Changes to an antibody Fv against an HI1506-related protein

The starting design was an antibody Fv modelled against an HI1506-related protein from Pseudomonadota. It sat with VH mainly on a helix of the target, and VL on a strand and the neighbouring loops.

Target sequence: MATTLKIKGLRIVSRKEGFRRAGRAFGAEPVEIPLSDLKKAEIEALKDEPMLVVTETEIEPLKAAEPTKAG

Starting design: VH: EVKLVESGGGLVQPGGSLKLSCAASGITEETRSSSWVRQTPEKRLEWVAYISDDSSYIYYPDTVKGRFTISRDNAKNSLYLQMSSLRSEDTAMYYCARLLKSDQPGGKYIVWGAGTTVTVSS VL: DIQMTQSPSSLSASLGGKVTITCKASQDIYDNLAWYQHKPGKGPRLLIQYADILQPDIPSRFTGSGSGRDYSFSISNLEPEDIAIYYCLQDDSPATFGGGTQLEIK

This is the structural model for those sequences.
């Protein structure tokens, strides 16, 4: 396991393309959302929804000042 | 077959308290959220309490917030509603509902009880 | 919270006939609408989910349609067992019910 700073999030796939829940659209392409971007009610609505496959995951945070590495 | 049976309803005076219970039989152990919903004498359905599978999220509408407490005991497959400071407008048939995990992709498998009557009258 | 306006509040129809009930949401609900049947002495029964998806073991004479804010529910070939109160429910959190429609069969 690489030692990096990660935050908790949800990885979400919908069984129906274009399905909307908690103000967001989902489909076959996985969407990862930090828990910090969701209210508690939204997290519960997503987790409780049978149309969605929701997994807790760790994601690298989107940071405004993340350093850019020259290749 | 999963069945839900509510109990604990009855006649109570305003300001009184009741505790409702909802027992599940035919248990699968694959539950999601659970709720209490009431039907008023005017035949309106009102959502009065919601609890997540692990009790980490609980929601009440403003009409009952501070007076009703939902809880669950997953080991006993039971759901509870503690009602206090009861008012005449709380008179209703109270139903428990459980959302269960389904083998059908995207399917909602929700089970309801037949209800228990609460009458708040002086 | 999303308000659901259900019409009519009551209706009466003949056996074998067809009825239609409507629900209008106060904002787009993106097909997150269910239809329930409720009979005395029993718990509510889910008939249709996601606006038009008929639930298992529900007869095909029950149908749902609509999108956006405007949704409809119909029962064709009415039978005596269809006497009930019908409710729409928008089930994006927090869930809210329509006011109900009492169906009588004469």
């Amino acid at each position: 396991m690489a030692t990096t700073l990660k935050i908790k999030g949800l990885r979400i796939v919908s069984r129906k393309e274009g399905f909307r829940r908690a103000g967001r659209a989902f489909g076959a392409e996985p969407v990862e959302i930090p828990l910090s971007d969701l209210k508690k009610a939204e997290i519960e609505a997503l987790k409780d929804e049978p149309m969605l496959v929701v997994t807790e995951t760790e994601i690298e945070p989107l940071k405004a000042a993340e350093p850019t590495k020259a290749g | 077959e999963v069945k839900l049976v509510e109990s604990g309803g009855g006649l109570v005076q305003p300001g009184g308290s009741l505790k409702l219970s909802c027992a599940a039989s035919g248990i699968t152990e694959e539950t999601r959220s659970s709720s209490w919903v009431r039907q008023t004498p005017e035949k309106r359905l009102e959502w009065v309490a919601y609890i997540s599978d692990d009790s980490s999220y609980i929601y009440y509408p403003d009409t009952v917030k501070g007076r009703f407490t939902i809880s669950r005991d997953n080991a006993k497959n039971s759901l509870y509603l503690q009602m206090s400071s009861l008012r005449s407008e709380d008179t209703a048939m109270y139903y428990c509902a459980r959302l269960l995990k389904s083998d059908q992709p995207g399917g909602k498998y929700i089970v309801w009880g037949a209800g228990t009557t609460v009458t708040v009258s002086s | 919270d999303i308000q659901m306006t259900q019409s009519p509040s009551s209706l009466s129809a003949s056996l074998g006939g067809k009825v239609t009930i409507t629900c209008k949401a106060s904002q787009d609900i993106y097909d997150n609408l269910a239809w329930y049947q409720h009979k005395p002495g029993k718990g509510p029964r889910l008939l249709i989910q996601y606006a038009d998806i008929l639930q298992p073991d529900i007869p095909s004479r029950f149908t749902g349609s609509g999108s956006g804010r405007d949704y409809s529910f119909s029962i064709s070939n009415l039978e005596p067992e269809d006497i009930a109160i019908y409710y729409c429910l928008q089930d994006d959190s927090p869930a809210t019910f329509g006011g109900g429609t009492q169906l009588e069969i004469k």

Every structure and outcome here reflects a computed view of the interface, and none was measured in a laboratory. Numbering is sequential along each chain, not by an antibody scheme. Binder residues carry the label VH or VL, and unlabelled residues belong to the target.

On the helix, VH S33 hydrogen-bonded to D48, VH Y50 bonded to E44 and D48, and VH Y57 lay across K40, A41 and E44. From CDR-H3, VH P105 met R15 and VH K108 met P50. Around the strand, VL Y30 rested on R20, VL N32 contacted R20 and R21, VL D91 formed a salt bridge with R21, and VL D92 bonded to the backbone of A22. VL Y50 nestled against F19, E49 and M51. This was the first running best.

Design 1. VH S33V, VH Y57N and VH P105L replaced the serine bonded to D48, the ring lying along the helix and the proline against R15. Predicted binding went sharply downward, and no reliable pose emerged. Valine has no hydroxyl for D48 and asparagine covers less surface than tyrosine, so either could have contributed, as could losing the rigid proline.

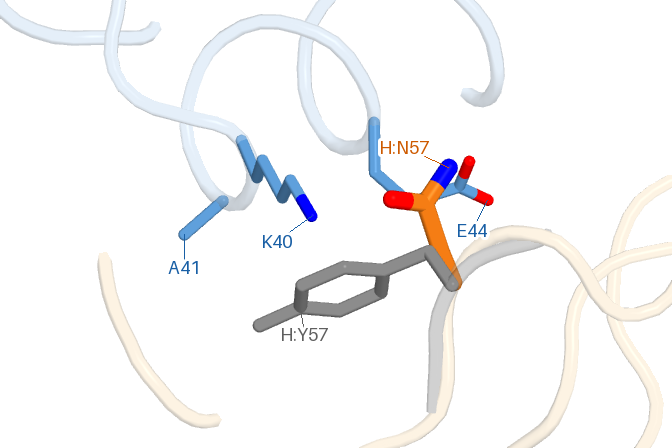
VH Y57N, overlaid on the earlier pose near K40, A41 and E44, with the old side chain gray, the new one orange and target residues blue. In every panel, a dashed line is a polar contact in that particular model; some don't hold up in repeat predictions, and the text doesn't count them.

Design 2. VL D92S changed only the CDR-L3 aspartate that hydrogen-bonded to the backbone of A22. By the prediction, it probably impaired binding. The serine's contacts were uncertain because the complex could not be placed with confidence, but a shorter, neutral side chain may have suited this arginine-rich stretch less well.

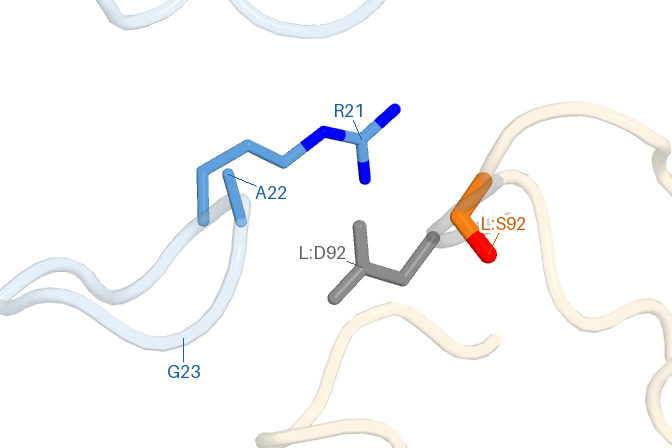
VL D92S with target R21, A22 and G23.

Design 3. VH S33Q, VL Y30F and VL Y50V altered a partner of D48, the ring on R20, and the tyrosine against F19, E49 and M51. Were the binder to take these on, the expected result would be a large loss of binding. The pose was unresolved. Valine plausibly lacked both the reach and the hydroxyl to replace VL Y50, though its effect was not isolated.

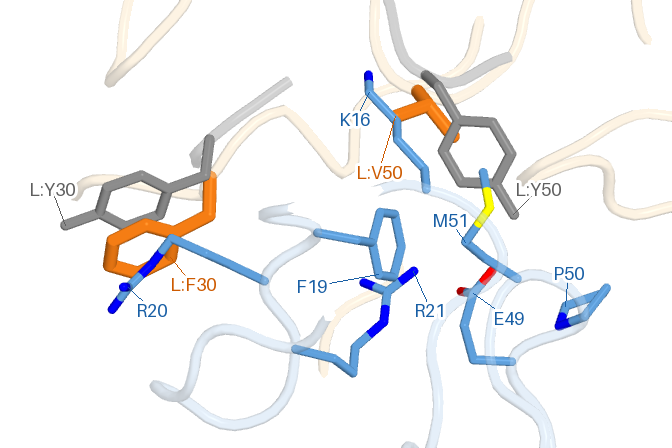
VL Y50V and VL Y30F with target F19, R20, E49, M51 and their neighbours.

Design 4. VL Y30R, on its own, put arginine in place of the CDR-L1 tyrosine resting on R20. The binder bearing it was predicted to engage the target far less tightly than the running best, and it had no dependable pose. The likely cost was the tyrosine's flat face against R20, perhaps compounded by bringing two positive charges together.

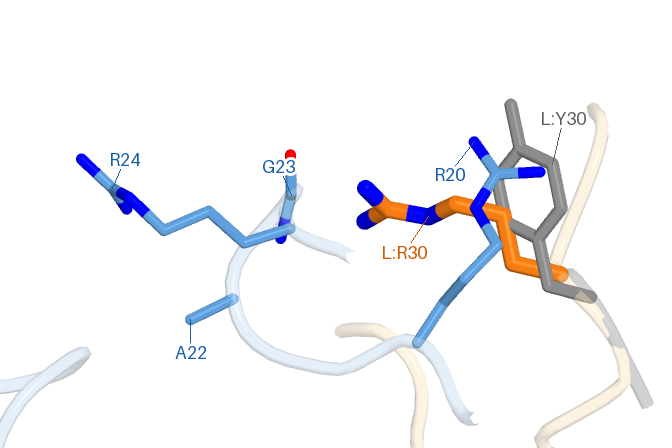
VL Y30R with target R20, A22, G23 and R24.

Design 5. VL N32L replaced the CDR-L1 asparagine that bonded to the R20 backbone and leaned on R21. Against the running best, this variant won on predicted affinity and was carried forward. Leucine gave up the hydrogen bond, kept R21 and reached F19, suggesting that nonpolar packing was worth more here. Across the interface, VH S52 settled against E44 and VH L99 against D48, while the VH S33 backbone bond to D48 and the VH Y50 bond to E44 disappeared.

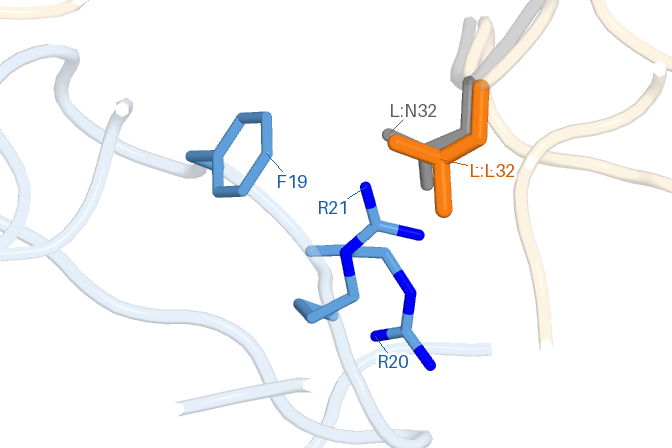
VL N32L with target F19, R20 and R21.

Design 6. VH S33V and VH Y50K removed hydroxyls bonded to D48, and VL L32W enlarged the leucine against F19 and R21. This form performed far worse than the running best in the prediction, with no clear placement on the target. Tryptophan may have been too bulky, or D48 may have been left short of partners.

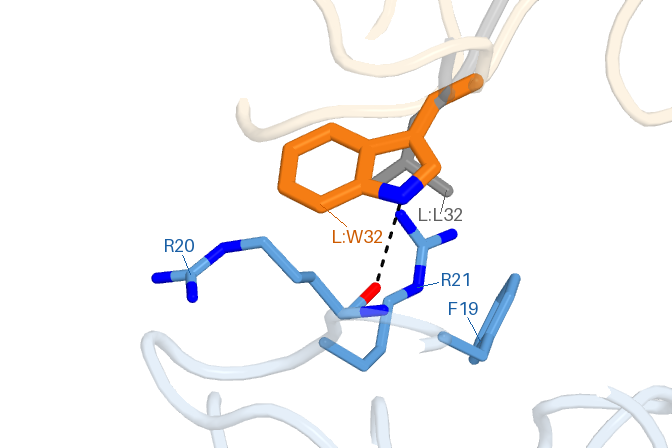
VL L32W with target F19, R20 and R21.

Design 7. VH T31V, VH G107I and VL I53E lay at the margins: the glycine grazed P50, and the other two had no consistent contact. Computed binding moved upward, and all three joined the running best. VH V31 stayed clear of the target, VH I107 still only grazed P50, and VL E53 brushed K16 and M51. Meanwhile, VH G106 gained a backbone-to-backbone hydrogen bond with P50. A better-seated CDR-H3 or an acid near K16 could have explained the gain.

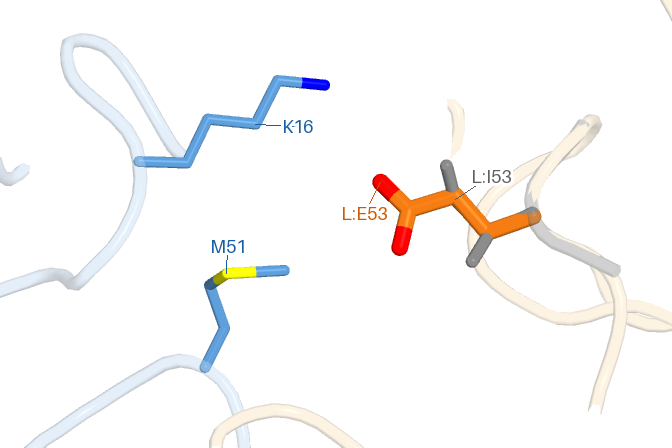
VL I53E with target K16 and M51.

Design 8. VH S52W, VH G106L and VL D91E enlarged the serine against E44, the glycine bonded to P50 and the aspartate paired with R21. Together they probably impaired binding severely, according to the calculation. No trustworthy pose was available to explain this, although crowding at close contacts was a reasonable suspicion.

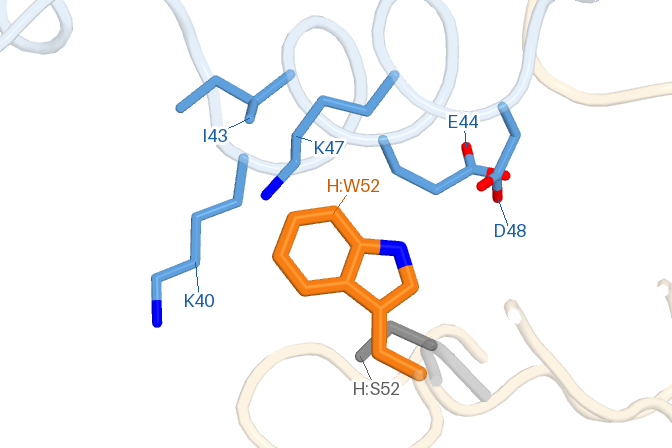
VH S52W with target K40, I43, E44, K47 and D48.

Design 9. VH E30K, VL D31N and VL A95Y changed positions in CDR-H1, CDR-L1 and CDR-L3 that had no lasting contact with the target. The predicted result was an improvement in binding, and this became the running best. The new residues made no lasting contact either. However, VH R32 came to rest on D48, and the bonds from the VH S33 backbone to D48 and from VH Y50 to E44 returned. VH L99 eased away from D48, and VH G106 lost its bond to P50. The benefit seemed indirect, perhaps through loop shape or less negative charge facing the helix's acids.

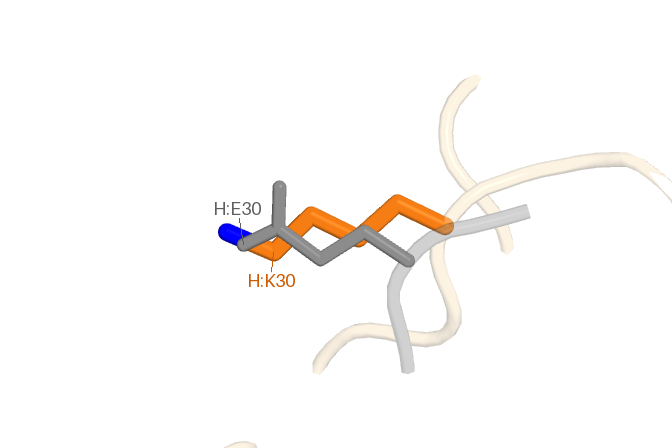
VH E30K, with no target residue close enough to draw.

Design 10. VH Y57F, VH L99F and VL D91E changed the ring along the helix, a leucine grazing D48 and the aspartate paired with R21. This binder was expected to engage the target about as tightly as the running best, which stayed in place. VH F57 kept the same packing, suggesting that the ring mattered more than its hydroxyl, and VH F99 pressed on D48 and P50. VL E91 retained the backbone bond to R21 but lost the salt bridge. With VH R32 gaining a salt bridge to D48 and VL D92 a backbone bond to R21, gains and losses may have cancelled.

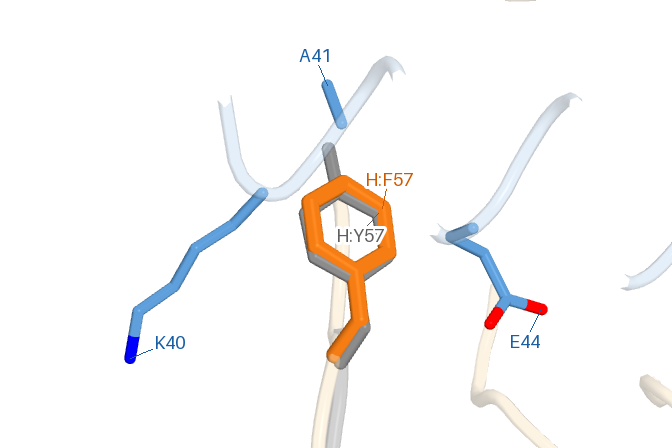
VH Y57F with target K40, A41 and E44.

Design 11. VH R32K, VH P105Y and VL L32G replaced the arginine on K47 and D48, the proline on R15, and the leucine on F19 and R21. Against the running best, the variant lost heavily on predicted affinity. The pose shifted: VH K32 paired with E17, VH Y105 made a backbone bond to R20, and VL G32 held nothing steadily. VL D92 gained a salt bridge to R21, but hydrogen bonds to E44 and D48 went, as did a salt bridge between VL E53 and K16. The new pairings apparently could not make up for the old fit.

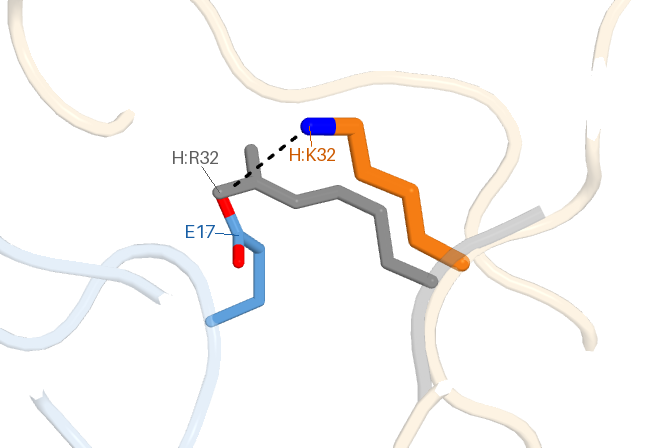
VH R32K with target E17, the old binder overlaid on the new pose.

Design 12. VL was left alone while VH L99S shortened the CDR-H3 leucine that only skimmed D48. In the model, this form performed on a par with the running best, and it was not kept. Serine made no regular contact, so the leucine had probably contributed little.

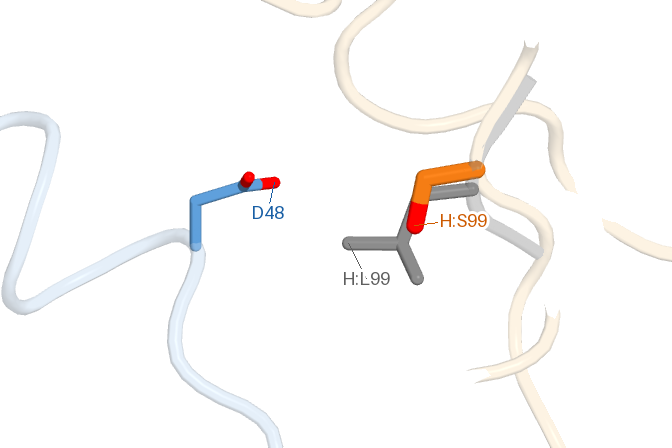
VH L99S with target D48.

Design 13. VH S33T, VH Y57T and VH G106T put threonine in place of the serine bonded to D48, the ring along the helix, and a glycine lightly touching R15, P50 and M51. Predicted binding fell steeply. VH T33 kept only the side-chain bond to D48, and VH T57 reached only E44. VH Y50 lost its hold on E44 and D48, and VH D54 came near the like-charged E44. VH T106 gained packing on R15 and M51 and a backbone bond to P50, but the loosened grip on the helix seemed to outweigh that.

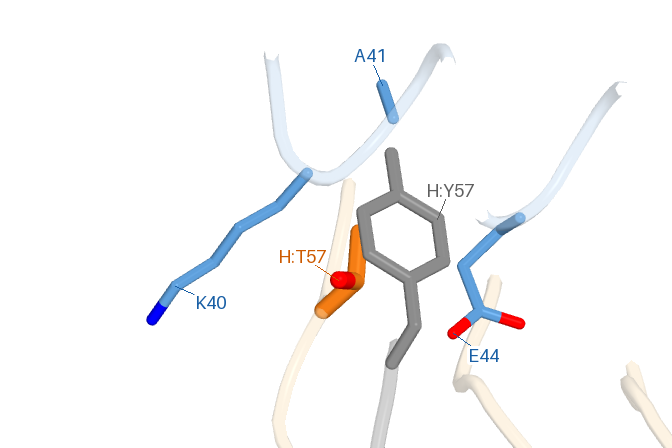
VH Y57T with target K40, A41 and E44.

Design 14. VH R32F and VH S33R changed the CDR-H1 pair at K47 and D48, while VL Y50R replaced the tyrosine against F19, E49 and M51. The calculation indicated that these probably impaired binding greatly, and it gave no convincing pose. Both new arginines replaced residues that had faced acids, so opposite charge was apparently not enough to carry this combination.

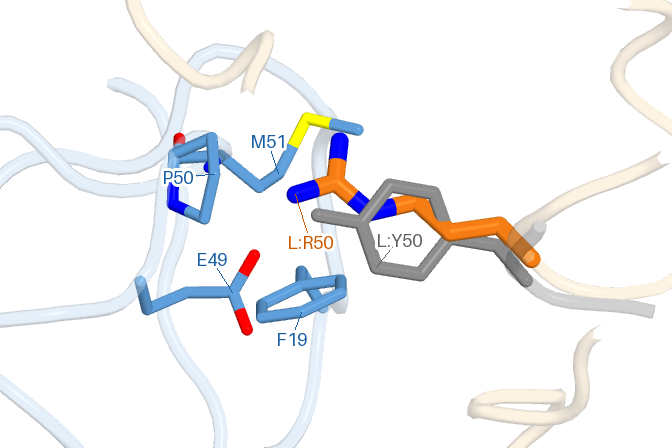
VL Y50R, overlaid on the earlier pose with target F19, E49, P50 and M51.

Design 15. VH Y57H, VL Y30P and VL Y50D replaced the tyrosines on the helix, on R20, and on the patch of F19, E49 and M51. The expected result was a large loss of binding, and the binder's position was left uncertain. Shedding so much aromatic surface was a plausible cause, and the aspartate may also have repelled E49.

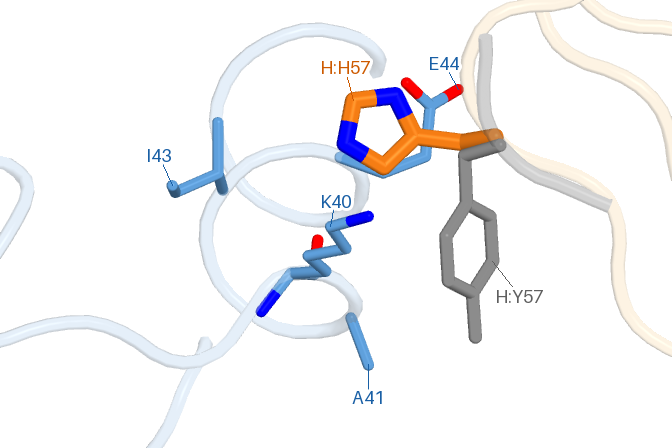
VH Y57H, overlaid on the earlier pose with target K40, A41, I43 and E44.

Design 16. VH E29Y and VH K101L changed residues with no stable target contact, and VH I107L changed one that grazed P50. The binder bearing them was modelled as engaging the target less tightly than the running best. The new residues touched no more than the old. VH L99 moved onto D48, but VH S33 lost its backbone bond there and VH Y50 let go of E44. Contacts at the changed sites did not explain the loss, which may have passed through loop shape.

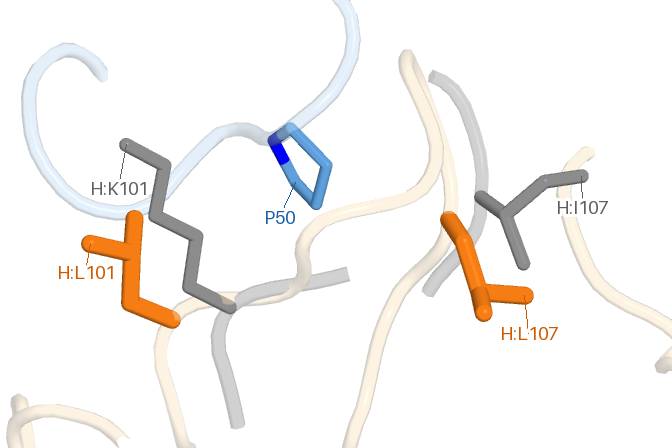
VH I107L and VH K101L with target P50.

Design 17. VH S52Q, VH Y57F and VL Y30K altered the serine against E44 and the tyrosines on the helix and on R20. The variant lost to the running best by a wide margin on computed affinity. VH Q52 added a bond to the E44 backbone and VH F57 kept its packing, but VL K30 scarcely reached R20. D48 lost the packing of VH R32 and the backbone bond from VH S33. The lysine was a natural suspect, echoing design 4, though the larger glutamine may also have disturbed the fit.

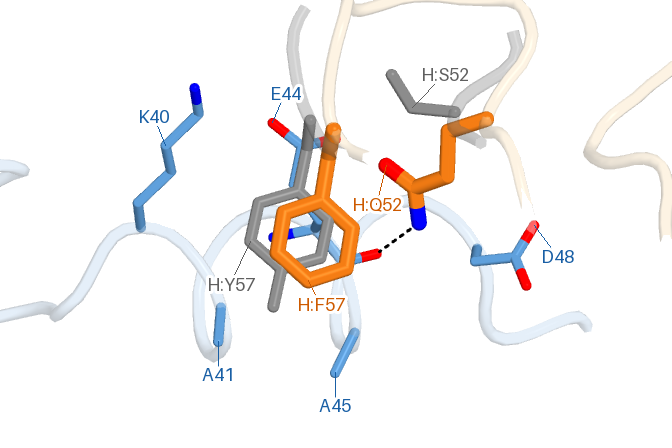
VH Y57F and VH S52Q with target K40, A41, E44, A45 and D48.

Design 18. VH G106P, VL Y30D and VL L32N replaced the glycine skimming R15, P50 and M51, the tyrosine on R20, and the leucine on F19 and R21. This form was predicted to perform far worse than the running best. VH P106 made no regular contact, VL D30 formed a salt bridge with R20, and VL N32 bonded to R21 but missed F19. VH R32 gained a salt bridge to D48, yet hydrogen bonds to D48 and E44 were lost and VH D53 approached the like-charged E44. The added polar contacts apparently did not repay the lost packing and the disturbance at the helix.

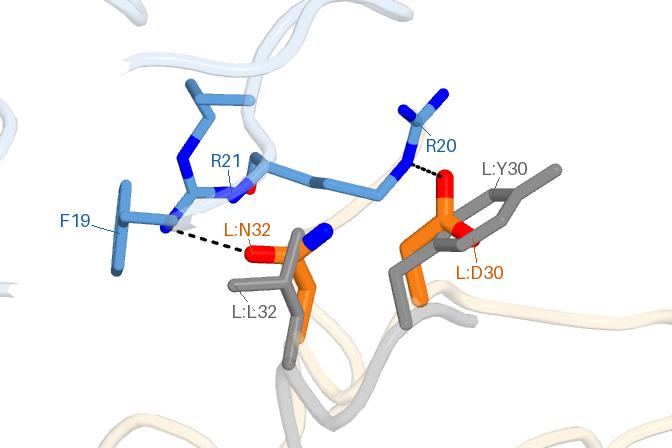
VL L32N and VL Y30D with target F19, R20 and R21.

The overall best was design 9, which carried VH E30K, VH T31V, VH G107I, VL D31N, VL N32L, VL I53E and VL A95Y. It was predicted to bind far better than the start, with a confidently modelled interface.

Final design: VH: EVKLVESGGGLVQPGGSLKLSCAASGITEKVRSSSWVRQTPEKRLEWVAYISDDSSYIYYPDTVKGRFTISRDNAKNSLYLQMSSLRSEDTAMYYCARLLKSDQPGIKYIVWGAGTTVTVSS VL: DIQMTQSPSSLSASLGGKVTITCKASQDIYNLLAWYQHKPGKGPRLLIQYADELQPDIPSRFTGSGSGRDYSFSISNLEPEDIAIYYCLQDDSPYTFGGGTQLEIK

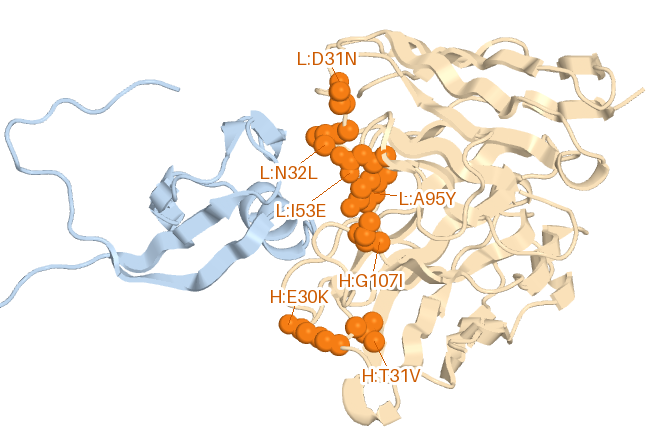
The whole final complex, with the target pale blue, the binder pale orange and side chains that differ from the start as orange spheres.

So what did this target want from a binder? On the helix, the predictions favored hydrogen-bond donors for E44 and D48, supplied by a small serine at VH 33 and a tyrosine at VH 50, with VH R32 and VH S52 alongside. They also favored an aromatic ring at VH 57, where phenylalanine packed as tyrosine did.

On the strand and loops, they favored tyrosine at VL 30 against R20, tyrosine at VL 50 against F19, E49 and M51, and a medium-sized nonpolar side chain at VL 32, where leucine was the only gain traced to a single change. The best design paired VL D91 with R21 and VL E53 with K16, kept the aspartate at VL 92, and rested VH P105 on R15. VH 99 was tolerant, while grouped changes at the margins could help or hurt.

The clearest things to avoid were a positive side chain at VL 30 and serine at VL 92. Less directly, the combined changes argued against stripping interface rings or enlarging the small residues facing the helix. The predictions favored preserving the packing and the hydrogen bonds around E44 and D48 over adding salt bridges at their expense.